# A helical minibinder against an actinomycete ester cyclase

The starting design was a 76-residue minibinder of three helices, set against an ester cyclase from Actinomycetes. Nothing here was made or tested in a laboratory, so all structures and effects on binding are predictions.

Target sequence: MADEVQEMLAPLEERPPDAAQQVLEVAIGIAKVFGELDEEAAHRYIAPDFVDHEASEGVGGGPEGYLATARYMRSAFSDARWQVDDFISEGDKFACRVTFSGRHTGDFLGVPPTGKEFEIQHLHFYRVENGQAVEHWGARDELTLLRELGLFAPEHVTPADAAEAQA

Starting binder: QSMFDLLIEFGIAIRNKNLELARKLLKKIKKRYEKELERYNSGDSGSDDEEYFEVMEVLIARAEKKFEELEEKLKQ

Predicted complex (target, then binder):
């Protein structure tokens, strides 16, 4: 459970503890939210007024919105893993490059389980204030995810899939 | 915010049985899709854009089906 966090820390252990330490603690907390559905970490490291620019207000703001997203992703994908491959920080901001992988064993976007494994890249950028994440921007390669799940053929969608979807 | 992010939010709303939110999100998704398709048809486009719209039509239809199923379930 802490392996993802330890891997995240390894490249930075020789760095000064000032602003980098603060943002690193937040990054560790967020990794626990997704890796462990850690509600305590969510409320500790995500500000109540947290703004996720990749989400609308309808899901709910703050820690509960992030937990809802984590729960949804883990309900769709078994063995879900968010591996932090790179971490950089400057001042009150940090960015990570993440490999997201898993196996499609639950409903995702209305697509029933395919059993297929996938591996895609995410980029995430955060602003931190008073030891808590206050803003997030992200980029996820969701089209590649759907390709790896076999939702559509490389050059076309089958007539059966299109007809069923249009019903 | 991408269409995929909106679809994920819709999925969460369905999972939480929040019919009102799911209805609002579905309406937003369809309206945004129509605007995106209009811009695509009036501009230069590559084959990757065509694939995106094909995928979106499938996902929106499945979202509509999920919404109808939840609506029926909550009807007493």
């Amino acid at each position: 459970m802490a392996d993802e966090v330890q891997e995240m820390l390894a490249p930075l252990e020789e760095r000064p503890p000032d602003a980098a330490q603060q943002v690193l603690e937040v990054a560790i907390g967020i990794a626990k939210v997704f890796g462990e559905l850690d509600e305590e970490a969510a409320h500790r490291y995500i500000a109540p007024d947290f703004v996720d620019h990749e989400a609308s207000e309808g899901v709910g703001g703050g820690p509960e919105g992030y937990l809802a997203t984590a729960r949804y992703m883990r309900s769709a994908f078994s063995d879900a893993r968010w591996q932090v491959d790179d971490f950089i920080s400057e001042g009150d901001k940090f960015a990570c490059r993440v490999t997201f992988s898993g196996r499609h064993t639950g409903d995702f976007l209305g697509v029933p389980p395919t059993g297929k494994e996938f591996e895609i890249q995410h980029l995430h950028f955060y602003r931190v204030e008073n030891g808590q994440a206050v803003e997030h921007w992200g980029a996820r390669d969701e089209l590649t995810l759907l390709r790896e799940l076999g939702l559509f053929a490389p050059e076309h969608v089958t007539p059966a899939d299109a007809a069923e979807a249009q019903a | 915010q991408s269409m995929f992010d909106l679809l994920i939010e819709f999925g969460i709303a369905i999972r939480n049985k929040n019919l009102e939110l799911a209805r609002k999100l579905l309406k937003k998704i369809k309206k945004r899709y129509e605007k995106e398709l209009e811009r695509y048809n009036s501009g230069d486009s590559g084959s990757d854009d065509e694939e995106y719209f094909e995928v979106m039509e499938v996902l929106i239809a499945r979202a509509e089906k999920k919404f109808e199923e939840l609506e029926e379930k909550l009807k007493q």

Helix 1 lay across the middle of the site. Its F4 rested on the target's E142, L143 and L146, and its I8 and I12 both met the target's Y72. Alongside them, the binder's D5 and E9 made polar contacts with the target's R140 and S56, respectively.

Helix 2 touched the target's G58. Helix 3 ran past the target's F152 and the loop around L109, with salt bridges from binder E51 to target R147 and from binder K66 to target D107. Each round made one change to the parent sequence, meaning the best design up to that point.

## The rim of helix 3 and the face of helix 1

The first round, E57H, left the ranking about where it was. The binder's E57, on helix 3, had no steady partner, whereas histidine leaned against A165 near the target's C terminus. So small a contact at the rim apparently counted for little, and the change was not kept.

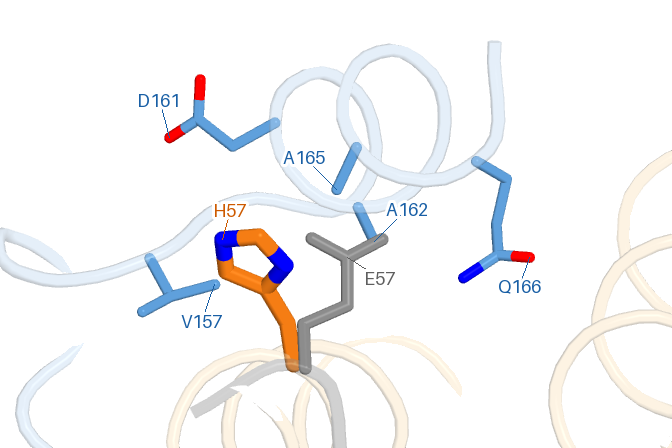
E57H near target V157, A165 and Q166, with the old side chain in gray, the new one in orange and the target's residues in blue. Only one of the repeated predictions is pictured each time, with dashes for its possible hydrogen bonds; the text counts only contacts that most of the models share.

R15P gave a poorer predicted binder and was dropped. The arginine, on helix 1, had only grazed the target's R71, Y72 and S75, and proline made no lasting contact. Losing that light touch may have mattered, but proline also lacks the amide hydrogen a helix relies on and could have disturbed the backbone.

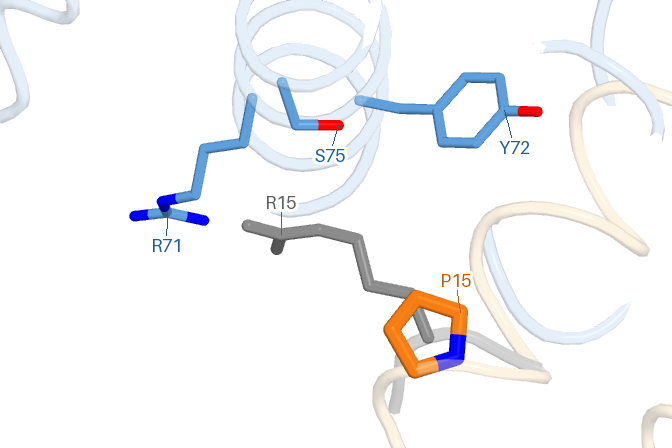
R15P with target R71, Y72 and S75.

With E9Y, computed binding stayed about level. The glutamate on helix 1 had hydrogen-bonded to both the side chain and backbone of the target's S56. Tyrosine gave up those bonds, still lay against target A55, S56 and V59, and added a contact with E54 and a hydrogen bond to T69. Nearby, the binder's F4 left target L143 for F108 and L109. The exchanges seem to have balanced, and E9 stayed.

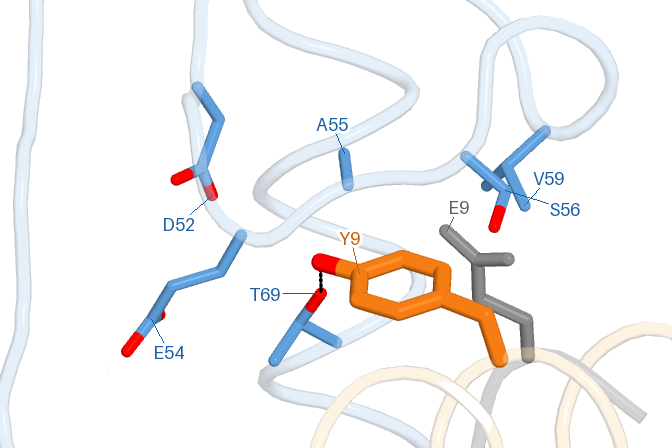
E9Y among target E54, A55, S56, V59 and T69.

I12T ranked about the same as the parent sequence and was not adopted. Isoleucine had reached from helix 1 to the target's V59, A68, T69 and Y72, but the smaller, more polar threonine kept only A68. A new hydrogen bond from binder K28 to target S56 may have offset the loss, or the full isoleucine packing may simply have been dispensable.

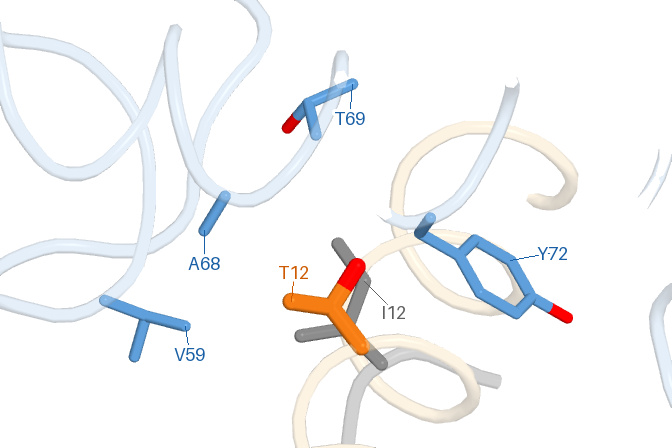
I12T with target V59, A68, T69 and Y72.

Back on helix 3, E57K was about as likely to bind as the parent sequence, by the model. Neither glutamate nor lysine held a steady contact with the target, which probably explains why reversing the charge did so little. The binder kept E57.

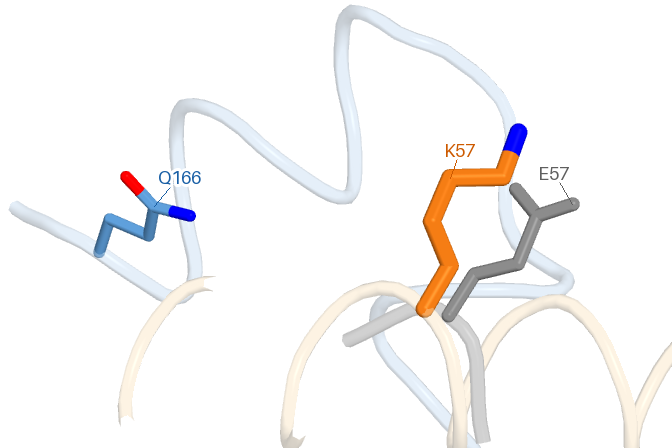
E57K beside target Q166.

## Along the target's E54–V59 stretch

E9S made no real difference to computed binding and was set aside. Serine preserved the hydrogen bonds to the target's S56 while losing glutamate's packing against A55, S56 and V59. A short hydroxyl side chain was apparently enough at this position.

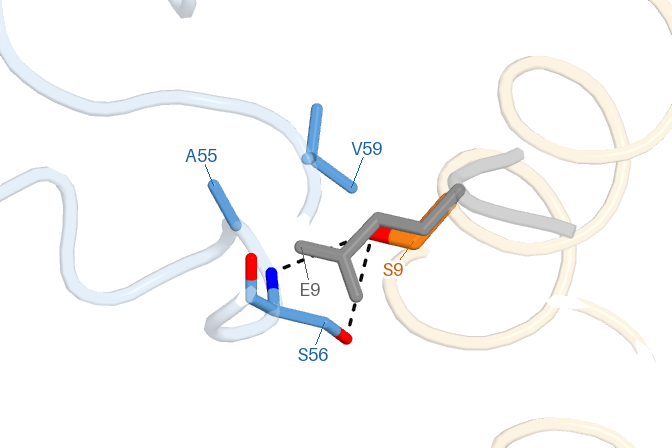
E9S next to target A55, S56 and V59.

The ranking also held with L21K. Leucine on helix 2 had sat against the target's G58, whereas lysine merely brushed G58 and V59. That contact was probably peripheral enough for a flexible, charged residue to be tolerated, and L21 remained.

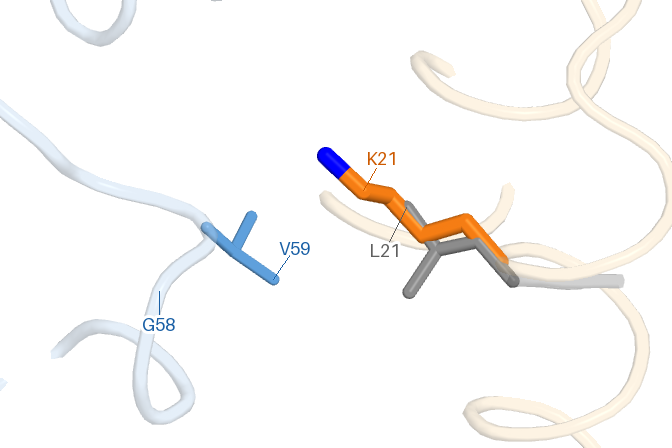
L21K beside target G58 and V59.

D5L was neither a better nor a poorer predicted binder. On helix 1, the aspartate had formed a salt bridge with the target's R140 but also sat close to the like-charged target E54. Leucine packed against both, removing the attraction and the repulsion together, so the effects may have cancelled. Elsewhere, binder I8 and V58 gained target M73 and V157, respectively, and the bridge from binder E51 to target R147 disappeared. D5 was retained.

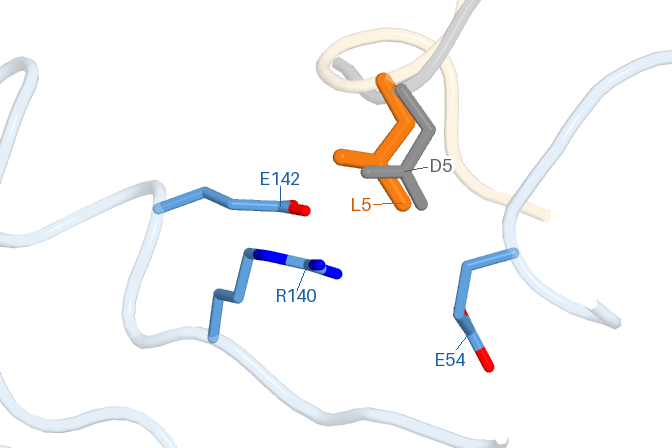
D5L with target E54, R140 and E142.

## The inner face of helix 3

For V55Y, computed binding was essentially unchanged. Valine had touched only the target's F152, while the tyrosine ring spread over the largely hydrophobic patch of L143, L146, R147, L151 and F152. Its neighbours adjusted: binder F4 traded target L143 for F108, L109 and L145, and binder E51 no longer lay against F152. The ring may have redistributed packing more than it added any, and it was not carried forward.

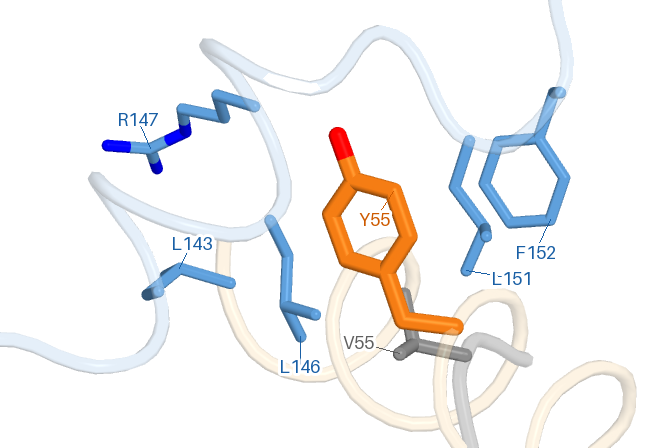
V55Y against target L143, L146, R147, L151 and F152.

K66N ranked worse and was discarded. Lysine had formed a salt bridge with the target's D107 and rested against G110. Asparagine, shorter and uncharged, lost the bridge and only skimmed G110. The simplest inference is that a long, positive side chain suited this acidic spot on the target's loop.

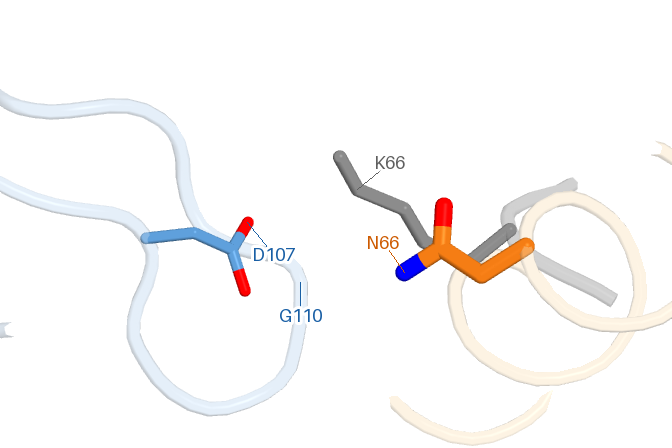
K66N with target D107 and G110.

## The N terminus and the target's S56

Q1Y raised computed binding and became part of the parent sequence. Glutamine, in the loop leading into helix 1, had touched only the target's E54. Tyrosine lay along target E54, A55 and S56, and its backbone hydrogen-bonded to the backbone of target H53. The broad ring plausibly settled the end of the chain against this loop, positioning the main chain for that bond.

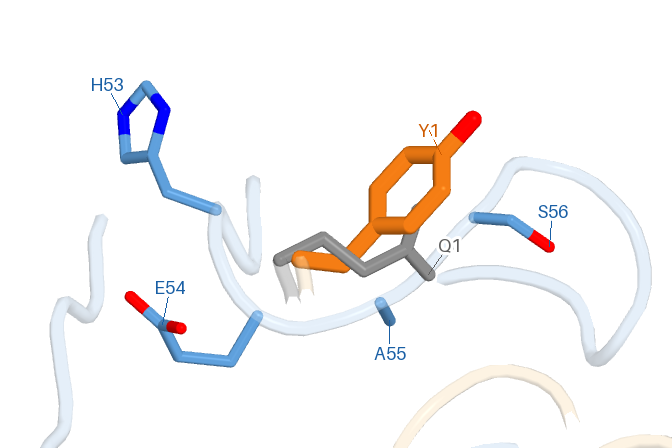
Q1Y along target H53, E54, A55 and S56.

K28Q, made on the Y1 design, ranked about level with it. Lysine on helix 2 had only glancing contact with the target's S56 and E57, and glutamine just reached S56. Binder I12 also came away from target V59, and binder R15 from target Y72. The positive charge seemed to contribute little at this edge, and the parent sequence kept K28.

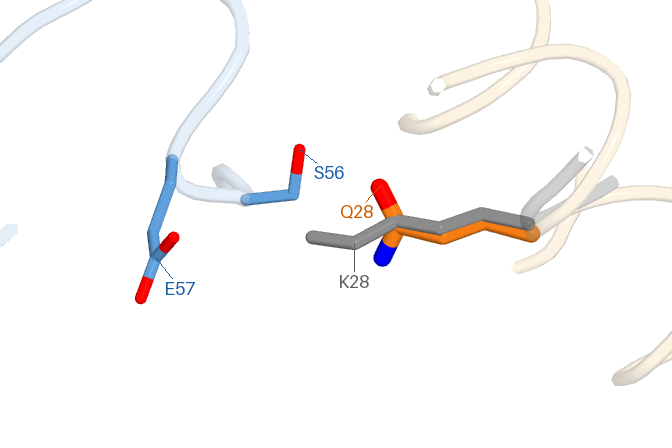
K28Q near target S56 and E57.

## The length of helix 1

By the model, L7P was less likely to bind, and it was rejected. Proline touched the target's L109 just as leucine had, but the binder shifted on the target. Its S2 moved onto target E54 and its M3 onto target E142, while Y1 lost its packing along target E54, A55 and S56. Proline probably distorted helix 1 and pulled the N terminus out of place.

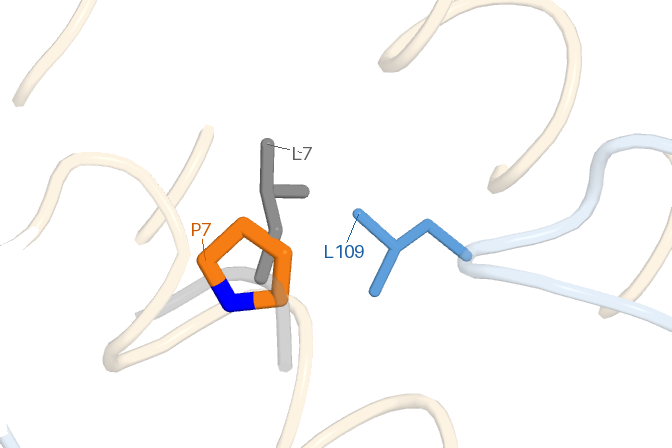
L7P beside target L109.

Computed binding went down with L6Y, so the leucine stayed. It had scarcely reached the target's S56, whereas tyrosine packed against it. The binder's Y1 also gained packing with target H53 and a hydrogen bond to the backbone of A55. These added contacts do not explain the decline.

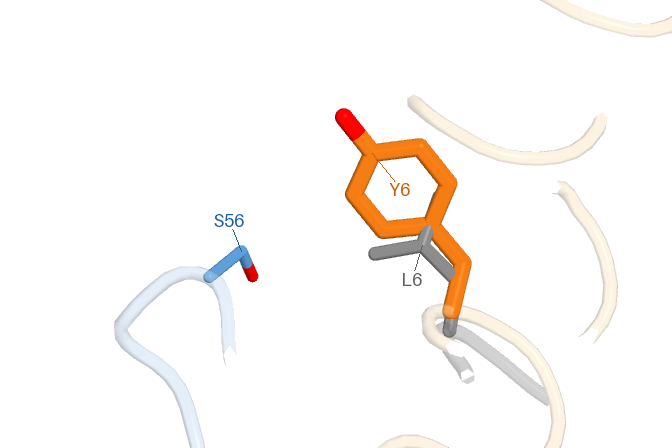
L6Y beside target S56.

G11H produced a better predicted binder and joined Y1 in the parent sequence. Glycine, with no side chain, had hardly met the target's Y72, but the histidine ring packed against both Y72 and L109. Binder L25 also gained target G58, while binder L7 let go of target L109 and binder I12 of target V59 and T69. Filling the space beside the aromatic Y72 probably outweighed those losses, and replacing a flexible glycine may also have steadied the helix.

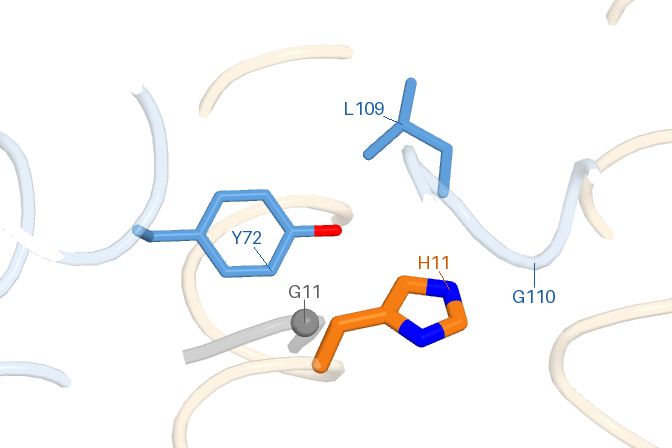
G11H with target Y72, L109 and G110.

E9D, tried with Y1 and H11 in place, barely moved the ranking and was not kept. Aspartate maintained the hydrogen bonds to the target's S56 and the packing on S56 and V59, but no longer reached A55 or G58. Elsewhere, hydrogen bonds from binder Y1 to target H53 and from binder R15 to target S75 disappeared, as did binder L21's contact with G58. As with tyrosine and serine, position 9 seemed able to absorb a rearrangement at little cost.

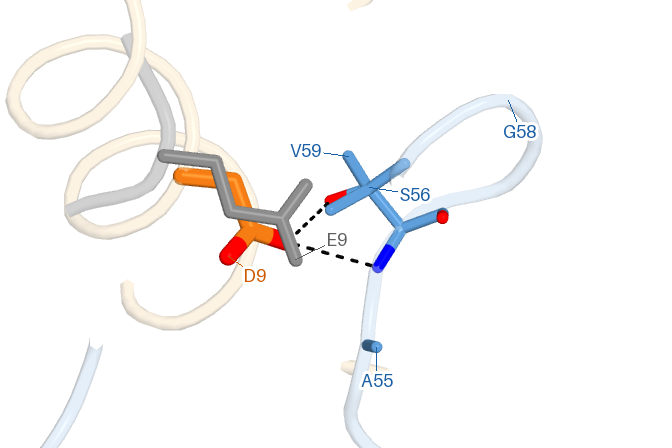
E9D with target A55, S56, G58 and V59.

## The resulting interface

The best design carried Q1Y and G11H. It ranked better than the start, and its interface was predicted with confidence.

Final binder: YSMFDLLIEFHIAIRNKNLELARKLLKKIKKRYEKELERYNSGDSGSDDEEYFEVMEVLIARAEKKFEELEEKLKQ

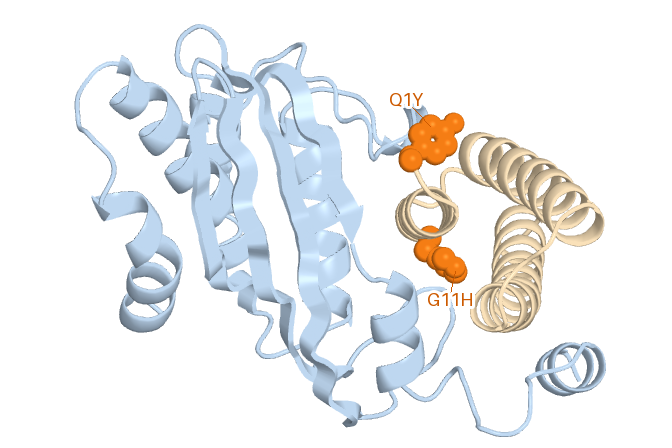
The whole final complex, with the target in pale blue, the binder in pale orange and the side chains that differ from the start as orange spheres.

The predictions favor an unbroken helix 1 with a ring at binder position 1, lying along the target's E54–S56 loop, and another at position 11, against the target's Y72 and L109. Tyrosine and histidine, respectively, were the only replacements tried there. On helix 3, they favor a long, positive side chain at position 66 to pair with the target's D107.

The binder's F4 and I8 supplied hydrophobic packing on the target's L143–L146 patch and Y72, while L59 and R62 met the loop from L109 to V111. None of these was varied, so their importance is inferred from structure alone. Binder positions 5, 9, 12, 21, 28, 55 and 57 accepted the alternatives tried with little predicted effect.

The predictions argue against proline at binder positions 7 and 15, tyrosine at 6 and a short, neutral residue at 66. Extra contact alone was a poor guide, since tyrosine at 55 covered more of the target without raising computed binding, and tyrosine at 6 touched more while lowering it.